# A minibinder against 7,8-dihydroneopterin aldolase

An arginine on a loop stands out at this site on 7,8-dihydroneopterin aldolase from Candidatus Peregrinibacteria, a positive charge beside an otherwise largely acidic and nonpolar helical surface. All structures and binding effects described here were inferred by computation, not observed.

Target sequence: MSDIICIQGLEVQTRIGVPDEERKATQRVLVTVQMHTDTKQAGESDAIADSIDYDLVAAMIAEEATKERKTLERFAEDIASRILAEFAPTSVSVSIQKFIVPNTQAVSVSIVRP

Starting binder, 92 residues: SGFVELPLRLASGRTVRLRVPESDFAREQVELGIRAIEESGVELSYLGQVILYAFALDVAQNLGDEELEAEVEAQMSQFMDEAFAARRRRNQ

The two are predicted to dock like this:
């Protein structure tokens, strides 16, 4: 069991959906990221250099959201891949919710990587 | 559900009129972000600045203004590249 740094419910606007019409405008999605990483050193030093800079992670997610995609899976994979490459957590989970399907609270995809 | 239009001046001198929700929190953050983009040396969260570029990019896309879209995308990408480069230097 490892420590977690979590960005919960980051709201972004993105052009996403399999139907072409769905991608003509941005839609609201919520992104949750859990980064499994040892936080003990940052807790002892009180230094950001010993932790994962979650502001930069959130900014990266917002930048990724400006790209157009068809599937939630593609968006989640792009987020996970960049987090692993740039921040090197032990693992990352990415969950994305969208709200376009009638009579549901949300539709979501969740992945864990590696 | 009202919006306010706030002008953002890009490095090229072009102005984009952002559509920002009228909540006090959102307006304050966007106004600070506009200053950070327009003025060097103003500190703002990385997320805050990228969200402003994302708003500007959506405006450019809705207008069909390909030159504006390319400019906003380039400035956002440069900002993110510099943020990651600065992080790598600190971590060495």
């Amino acid at each position: 069991m490892s420590d977690i740094i979590c960005i919960q419910g980051l709201e972004v606007q993105t052009r996403i959906g399999v139907p072409d019409e769905e991608r003509k405008a941005t839609q609201r999605v919520l992104v949750t990221v859990q980064m499994h990483t040892d936080t003990k050193q940052a807790g002892e030093s009180d230094a950001i250099a010993d932790s994962i800079d979650y502001d930069l992670v959130a900014a990266m997610i917002a930048e990724e959201a400006t790209k157009e995609r068809k599937t939630l899976e593609r968006f989640a994979e792009d987020i996970a891949s960049r987090i692993l490459a740039e921040f090197a957590p032990t693992s990352v989970s990415v969950s994305i919710q969208k709200f376009i399907v009638p009579n549901t609270q949300a539709v979501s995809v969740s992945i864990v990587r590696p | 559900s009202g919006f306010v239009e706030l002008p953002l001046r890009l490095a090229s001198g072009r102005t984009v009129r952002l559509r920002v929700p009228e909540s006090d929190f959102a307006r304050e953050q966007v106004e600070l972000g506009i200053r950070a983009i327009e003025e060097s040396g103003v500190e703002l969260s990385y997320l805050g600045q990228v969200i402003l570029y994302a708003f500007a990019l959506d405006v450019a896309q809705n207008l069909g203004d390909e030159e504006l879209e390319a400019e906003v995308e380039a400035q956002m990408s440069q900002f993110m590249d510099e943020a990651f480069a600065a992080r790598r230097r600190r971590n060495q």

The binder's second and third helices lay across the target's helical face, with the second also reaching the loop arginine, R15. Each trial applied one or more swaps to the parent sequence, the best design at that point, and was compared with it.

## Helix 3 and the target's L56

Trial 1, A83->L/N91->R, was predicted to bind worse. Leucine settled against the target's L56, which alanine had only grazed, while arginine lost asparagine's faint contact with the target's A49. These small changes did not explain the decline.

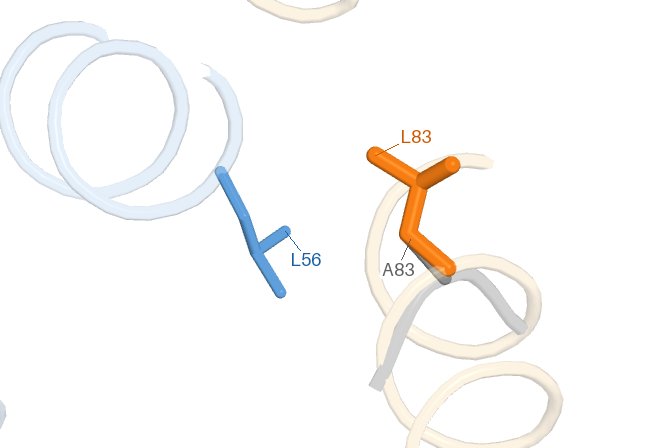
A83->L beside the target's L56, with the old side chain in gray, the new one in orange and target residues in blue. Only one of the repeated predictions is pictured each time, with dashes for its possible hydrogen bonds; some don't hold up in repeat predictions, and the text doesn't count them.

In trial 2, I51->L/R87->H was expected to leave affinity about the same. Leucine, like isoleucine, only brushed the target's A62. Histidine reproduced arginine's packing against the target's L56 and F87 and its hydrogen bond to the E86 backbone, suggesting that these did not require arginine.

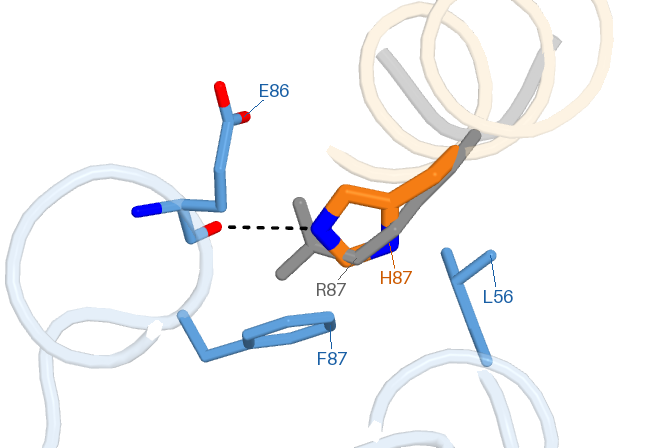
R87->H with the target's L56, E86 and F87.

## The aspartate pair and the middle of the face

Y46->R, in trial 3, made little difference to predicted binding. Arginine kept tyrosine's contacts with the target's D55 and L56 and added salt bridges to D53 and D55. However, the binder's L47 lost its backbone hydrogen bond to the target's D55, and the binder's V50 left the target's A59, possibly offsetting the gain.

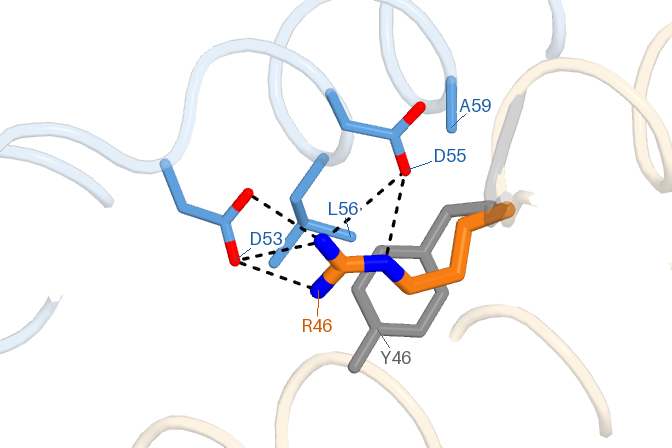
Y46->R with the target's D53, D55, L56 and A59.

Trial 4 tested Q75->E, with essentially no change in expected affinity. Neither side chain made lasting contact with the target, so the added charge had no evident partner.

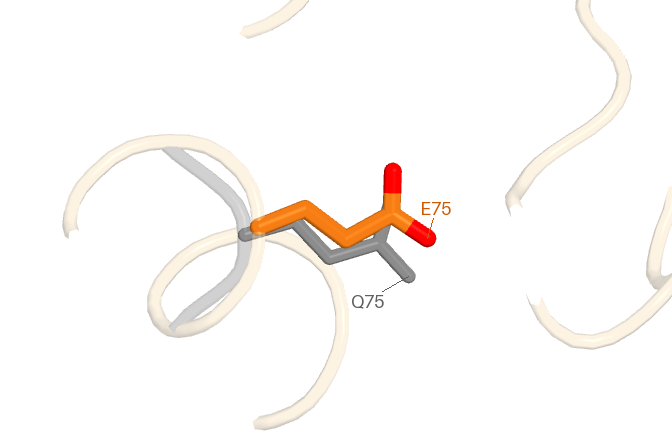
Q75->E, with no target residue near enough to draw.

The M80->Q/F84->E variant of trial 5 was predicted to bind far worse and could not be placed reliably on the target. Methionine had covered the target's A59, M60 and E63, and phenylalanine its L56, M60, E86 and F87. Polar replacements probably suited this greasy patch poorly, and glutamate may also have been repelled by the target's E86.

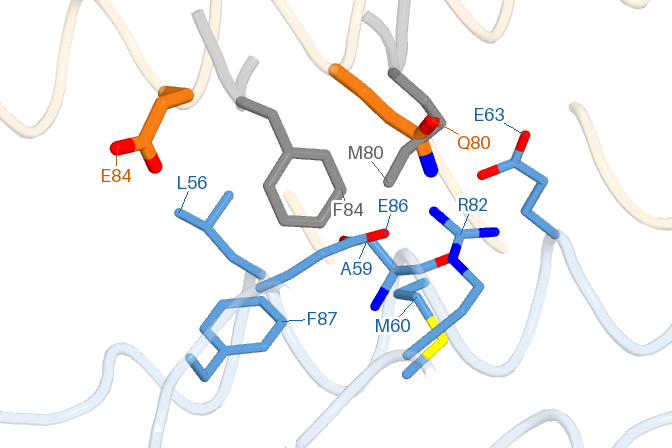
M80->Q/F84->E with the target's L56, A59, M60, E63, R82, E86 and F87.

Predicted affinity held steady with R88->L in trial 6. This helix 3 position had no persistent target contact with either side chain.

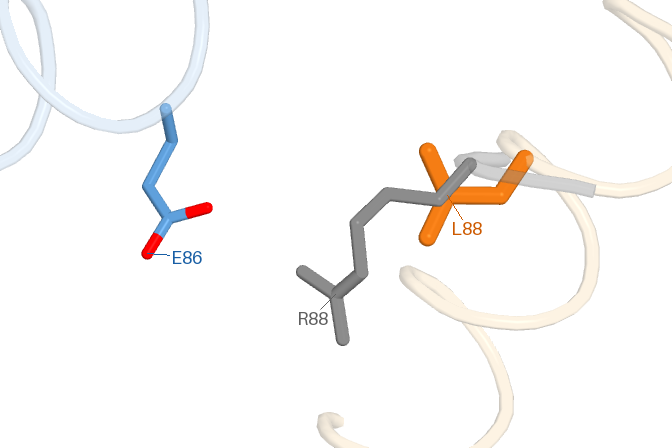
R88->L near the target's E86.

Trial 7, M80->Q/N91->E, was expected to reduce affinity sharply, again leaving no dependable binding arrangement. The binder's N91 had only skimmed the target's A49, whereas its M80 sat in the middle of the interface. Trials 5 and 7 thus both cast suspicion on glutamine at 80, although it was never tested alone.

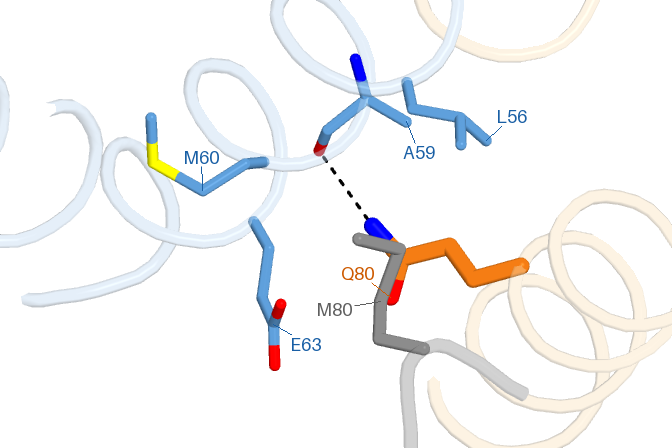
M80->Q with the target's L56, A59, M60 and E63.

## Along helix 2 toward R15

With V50->H/R87->L, trial 8 was predicted to bind much worse. Histidine kept valine's contacts with the target's A62 and E63 but not A59. Leucine retained the target's F87 but lost L56 and the E86 backbone hydrogen bond, which its side chain cannot form.

The binder's S45 gained a hydrogen bond to the target's D55, but its L47, L57 and D58 parted from the target's L10, T66 and R15, respectively. Losses so widespread suggested that helix 2 had shifted, perhaps to accommodate the larger histidine.

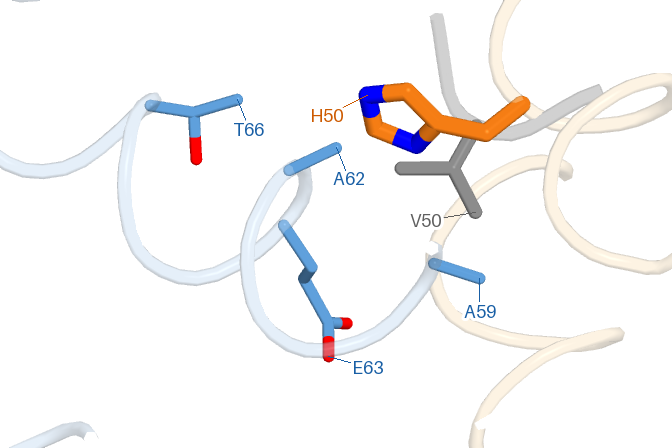
V50->H with the target's A59, A62, E63 and T66.

A large drop in affinity was predicted for trial 9, L47->E/F84->S, whose position on the target was uncertain. Leucine had nestled against the target's L10, A58 and A59, an unwelcoming setting for a charge, and serine was probably too small and polar to replace phenylalanine over the target's L56 and M60. Either swap could have been responsible.

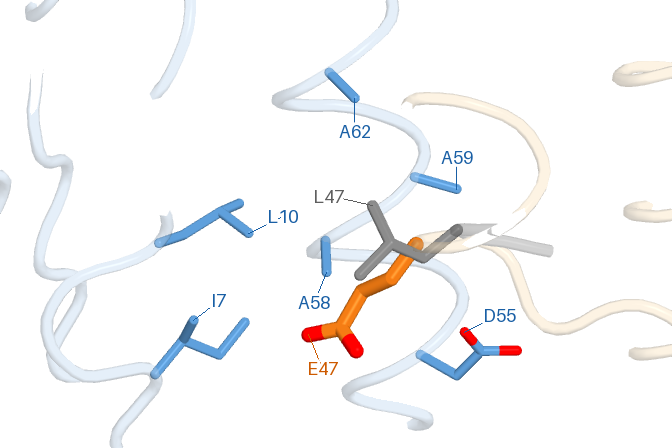
L47->E, laid onto the earlier design's pose, with the target's I7, L10, D55, A58, A59 and A62.

Q61->W/R87->N, in trial 10, was predicted to bind about as well as the parent sequence. Tryptophan gave up glutamine's hydrogen bond to the target's R15 but lay against R15 and K24, and the binder's N62 also lost its bond to R15. Asparagine at 87 kept only the target's L56. The new packing may have compensated for these losses.

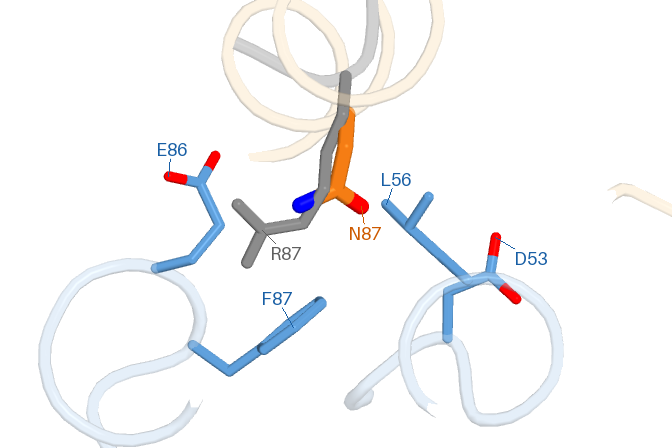
R87->N with the target's D53, L56, E86 and F87.

Trial 11, L52->A, was expected to enhance affinity, and this variant became the parent sequence. Neither residue steadily touched the target, and the only change at the interface was that the binder's L47 left the target's A59. The contacts did not explain the gain, though a smaller side chain might have let helix 2 settle differently within the binder.

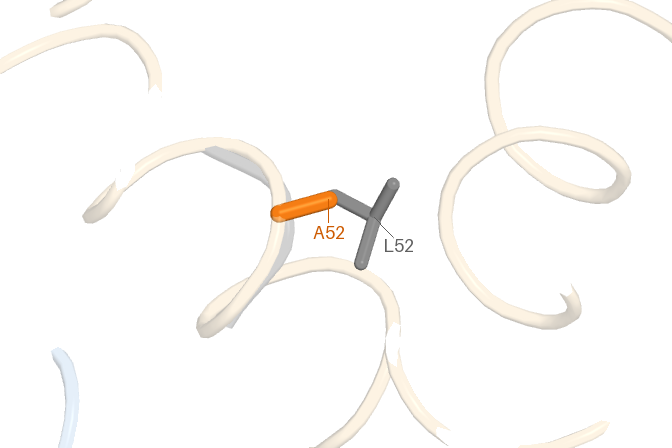
L52->A, with no target residue within drawing range.

For trial 12, D58->T/R87->L, the prediction was far worse binding, with no trustworthy placement. Threonine lacked the charge for aspartate's salt bridge to the target's R15, and leucine could not replace arginine's hydrogen bond to the target's E86 backbone. R87->L had also appeared in trial 8, but neither trial isolated it.

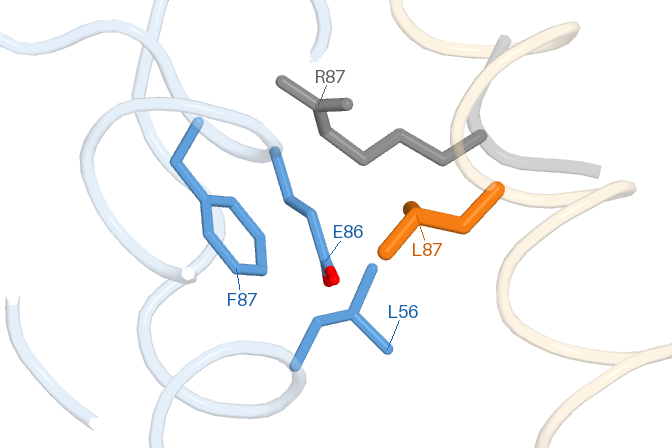
R87->L with the target's L56, E86 and F87.

## Around L56, A62 and the aspartates

A83->L alone, in trial 13, left expected affinity much as it was. Leucine again rested on the target's L56, but the binder's Y46 and L47 lost their backbone hydrogen bonds to the target's D55. The extra packing may simply have been traded for those bonds.

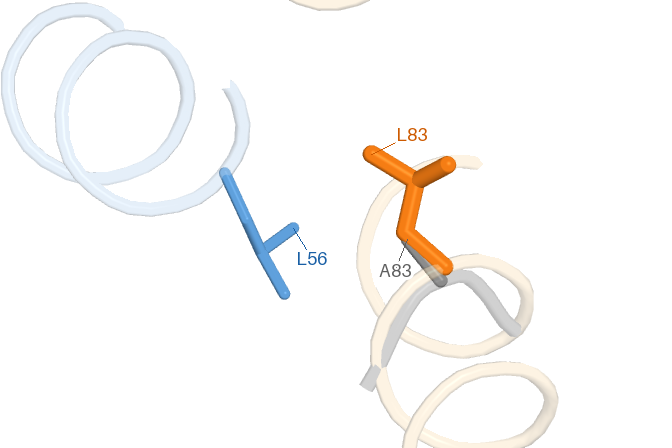
A83->L next to the target's L56.

Trial 14 combined Y46->F/V50->M and was predicted to bind worse. Phenylalanine preserved tyrosine's contacts with the target's D55 and L56, and methionine preserved valine's with A59, A62 and E63. The binder's M76, however, lost the target's E63. Crowding by the longer side chain at 50 would fit trial 8 too, but the missing tyrosine hydroxyl could not be ruled out.

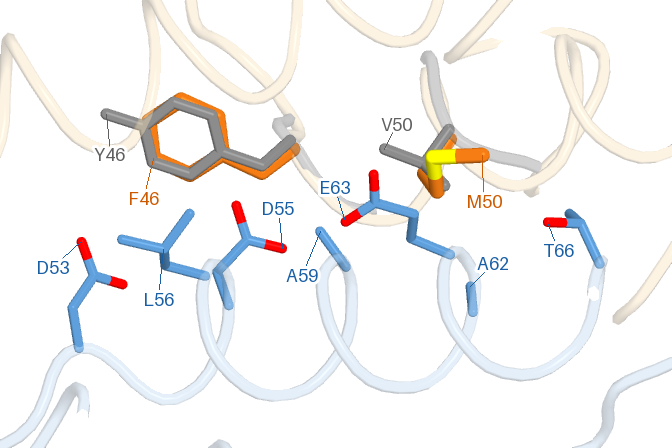
Y46->F/V50->M with the target's D53, D55, L56, A59, A62, E63 and T66.

No appreciable change in affinity was expected from L57->I/R90->D in trial 15. Isoleucine stayed against the target's T66, and the binder's Q61 gained packing against the target's R15. At 90, aspartate gave up the parent sequence's salt bridge to the target's D53 and merely grazed A49, so that peripheral bridge appeared dispensable.

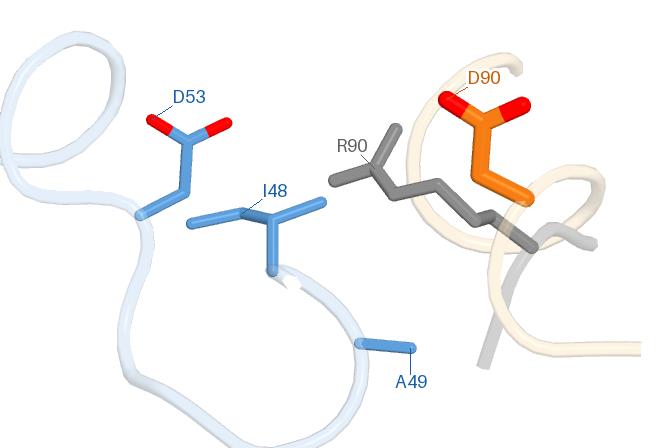
R90->D with the target's I48, A49 and D53.

Trial 16, Y46->R/I51->L, was predicted to bind better and was carried forward as the parent sequence. Arginine formed salt bridges with the target's D53 and D55 while still lying against D55 and L56, though the backbone hydrogen bonds from binder positions 46 and 47 to D55 disappeared. Leucine now sat firmly on the target's A62, and the binder's F55 reached the target's Q13.

Both swaps had appeared in neutral trials, 2 and 3. The benefit may therefore have depended on their pairing, on the inherited A52, or on both.

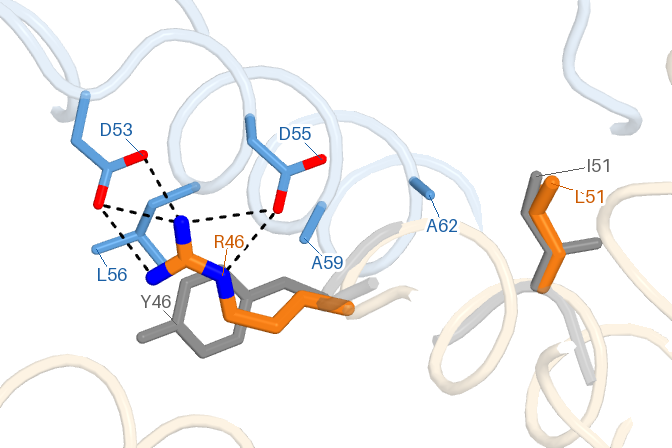
Y46->R/I51->L with the target's D53, D55, L56, A59 and A62.

## The E86 and F87 edge, and R15

Predicted binding was about unchanged by R87->H/N91->R in trial 17. Histidine again matched arginine's contacts with the target's L56, E86 and F87. Arginine at 91 exchanged a slight touch on the target's A49 for a hydrogen bond to the E86 backbone, without evident benefit.

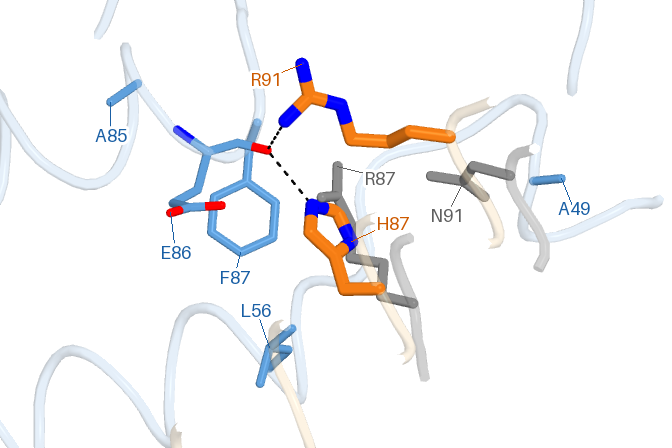
R87->H/N91->R with the target's A49, L56, A85, E86 and F87.

Trial 18 introduced F84->L, which was expected to preserve affinity. Leucine covered the target's L56, M60, E86 and F87 as phenylalanine had, and the binder's M80 extended to the target's L56. Alongside trials 5 and 9, this suggested that nonpolar bulk mattered more here than an aromatic ring.

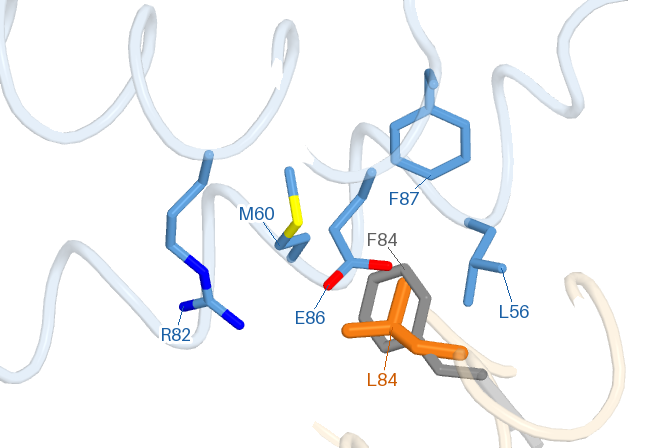
F84->L with the target's L56, M60, R82, E86 and F87.

In trial 19, D58->N/R87->Q was predicted to bind much like the parent sequence. Asparagine replaced the salt bridge to the target's R15 with a hydrogen bond. Glutamine kept the packing against the target's L56 and F87 but lost the E86 backbone bond. Neither lost interaction seemed essential, so their absence alone could not readily explain trial 12.

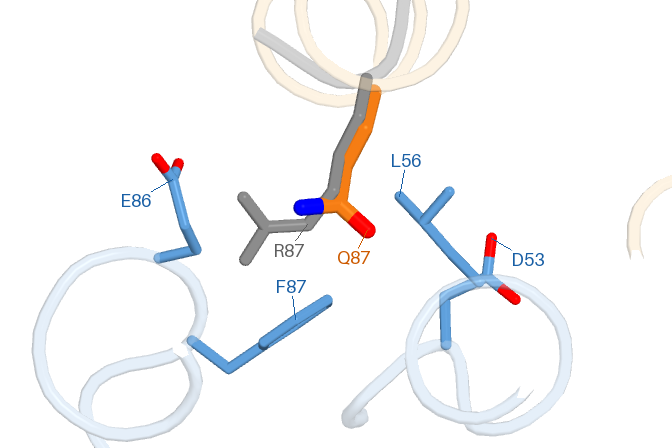
R87->Q with the target's D53, L56, E86 and F87.

## What the target favors

The best design came from trial 16 and carried Y46->R/I51->L/L52->A. It was predicted to bind better than the starting binder, with a confidently modelled interface.

Final sequence: SGFVELPLRLASGRTVRLRVPESDFAREQVELGIRAIEESGVELSRLGQVLAYAFALDVAQNLGDEELEAEVEAQMSQFMDEAFAARRRRNQ

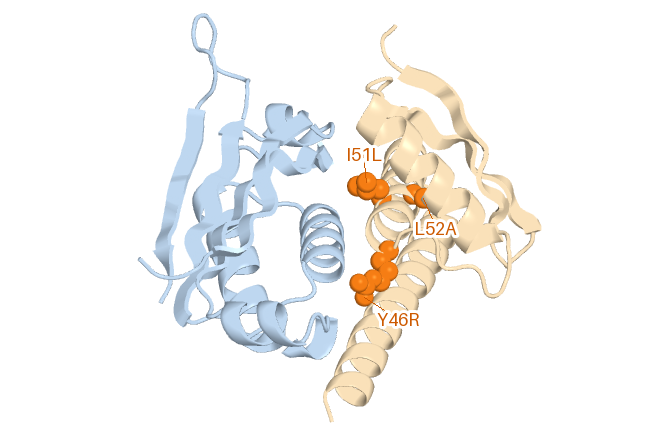
The final complex, with the target in pale blue, the binder in pale orange and side chains that differ from the start as orange spheres.

The predictions favored a nonpolar core: binder L47 against the target's L10 and A58, M80 over A59 and M60, and phenylalanine or leucine at 84 over L56, M60 and F87. Compact valine suited binder position 50, and leucine or isoleucine suited 57, against the target's T66. The predicted gains came from alanine at 52, away from the target, and then from arginine at 46 facing the target's D53 and D55 together with leucine at 51 on its A62.

At the edges, the models accepted aspartate or asparagine at binder position 58 to engage the target's R15, and arginine, histidine, glutamine or asparagine at 87. They argued against polar or charged residues at 47, 80 and 84, larger side chains at 50, leucine at 87 and possibly threonine at 58, though each of these was tested only alongside another swap.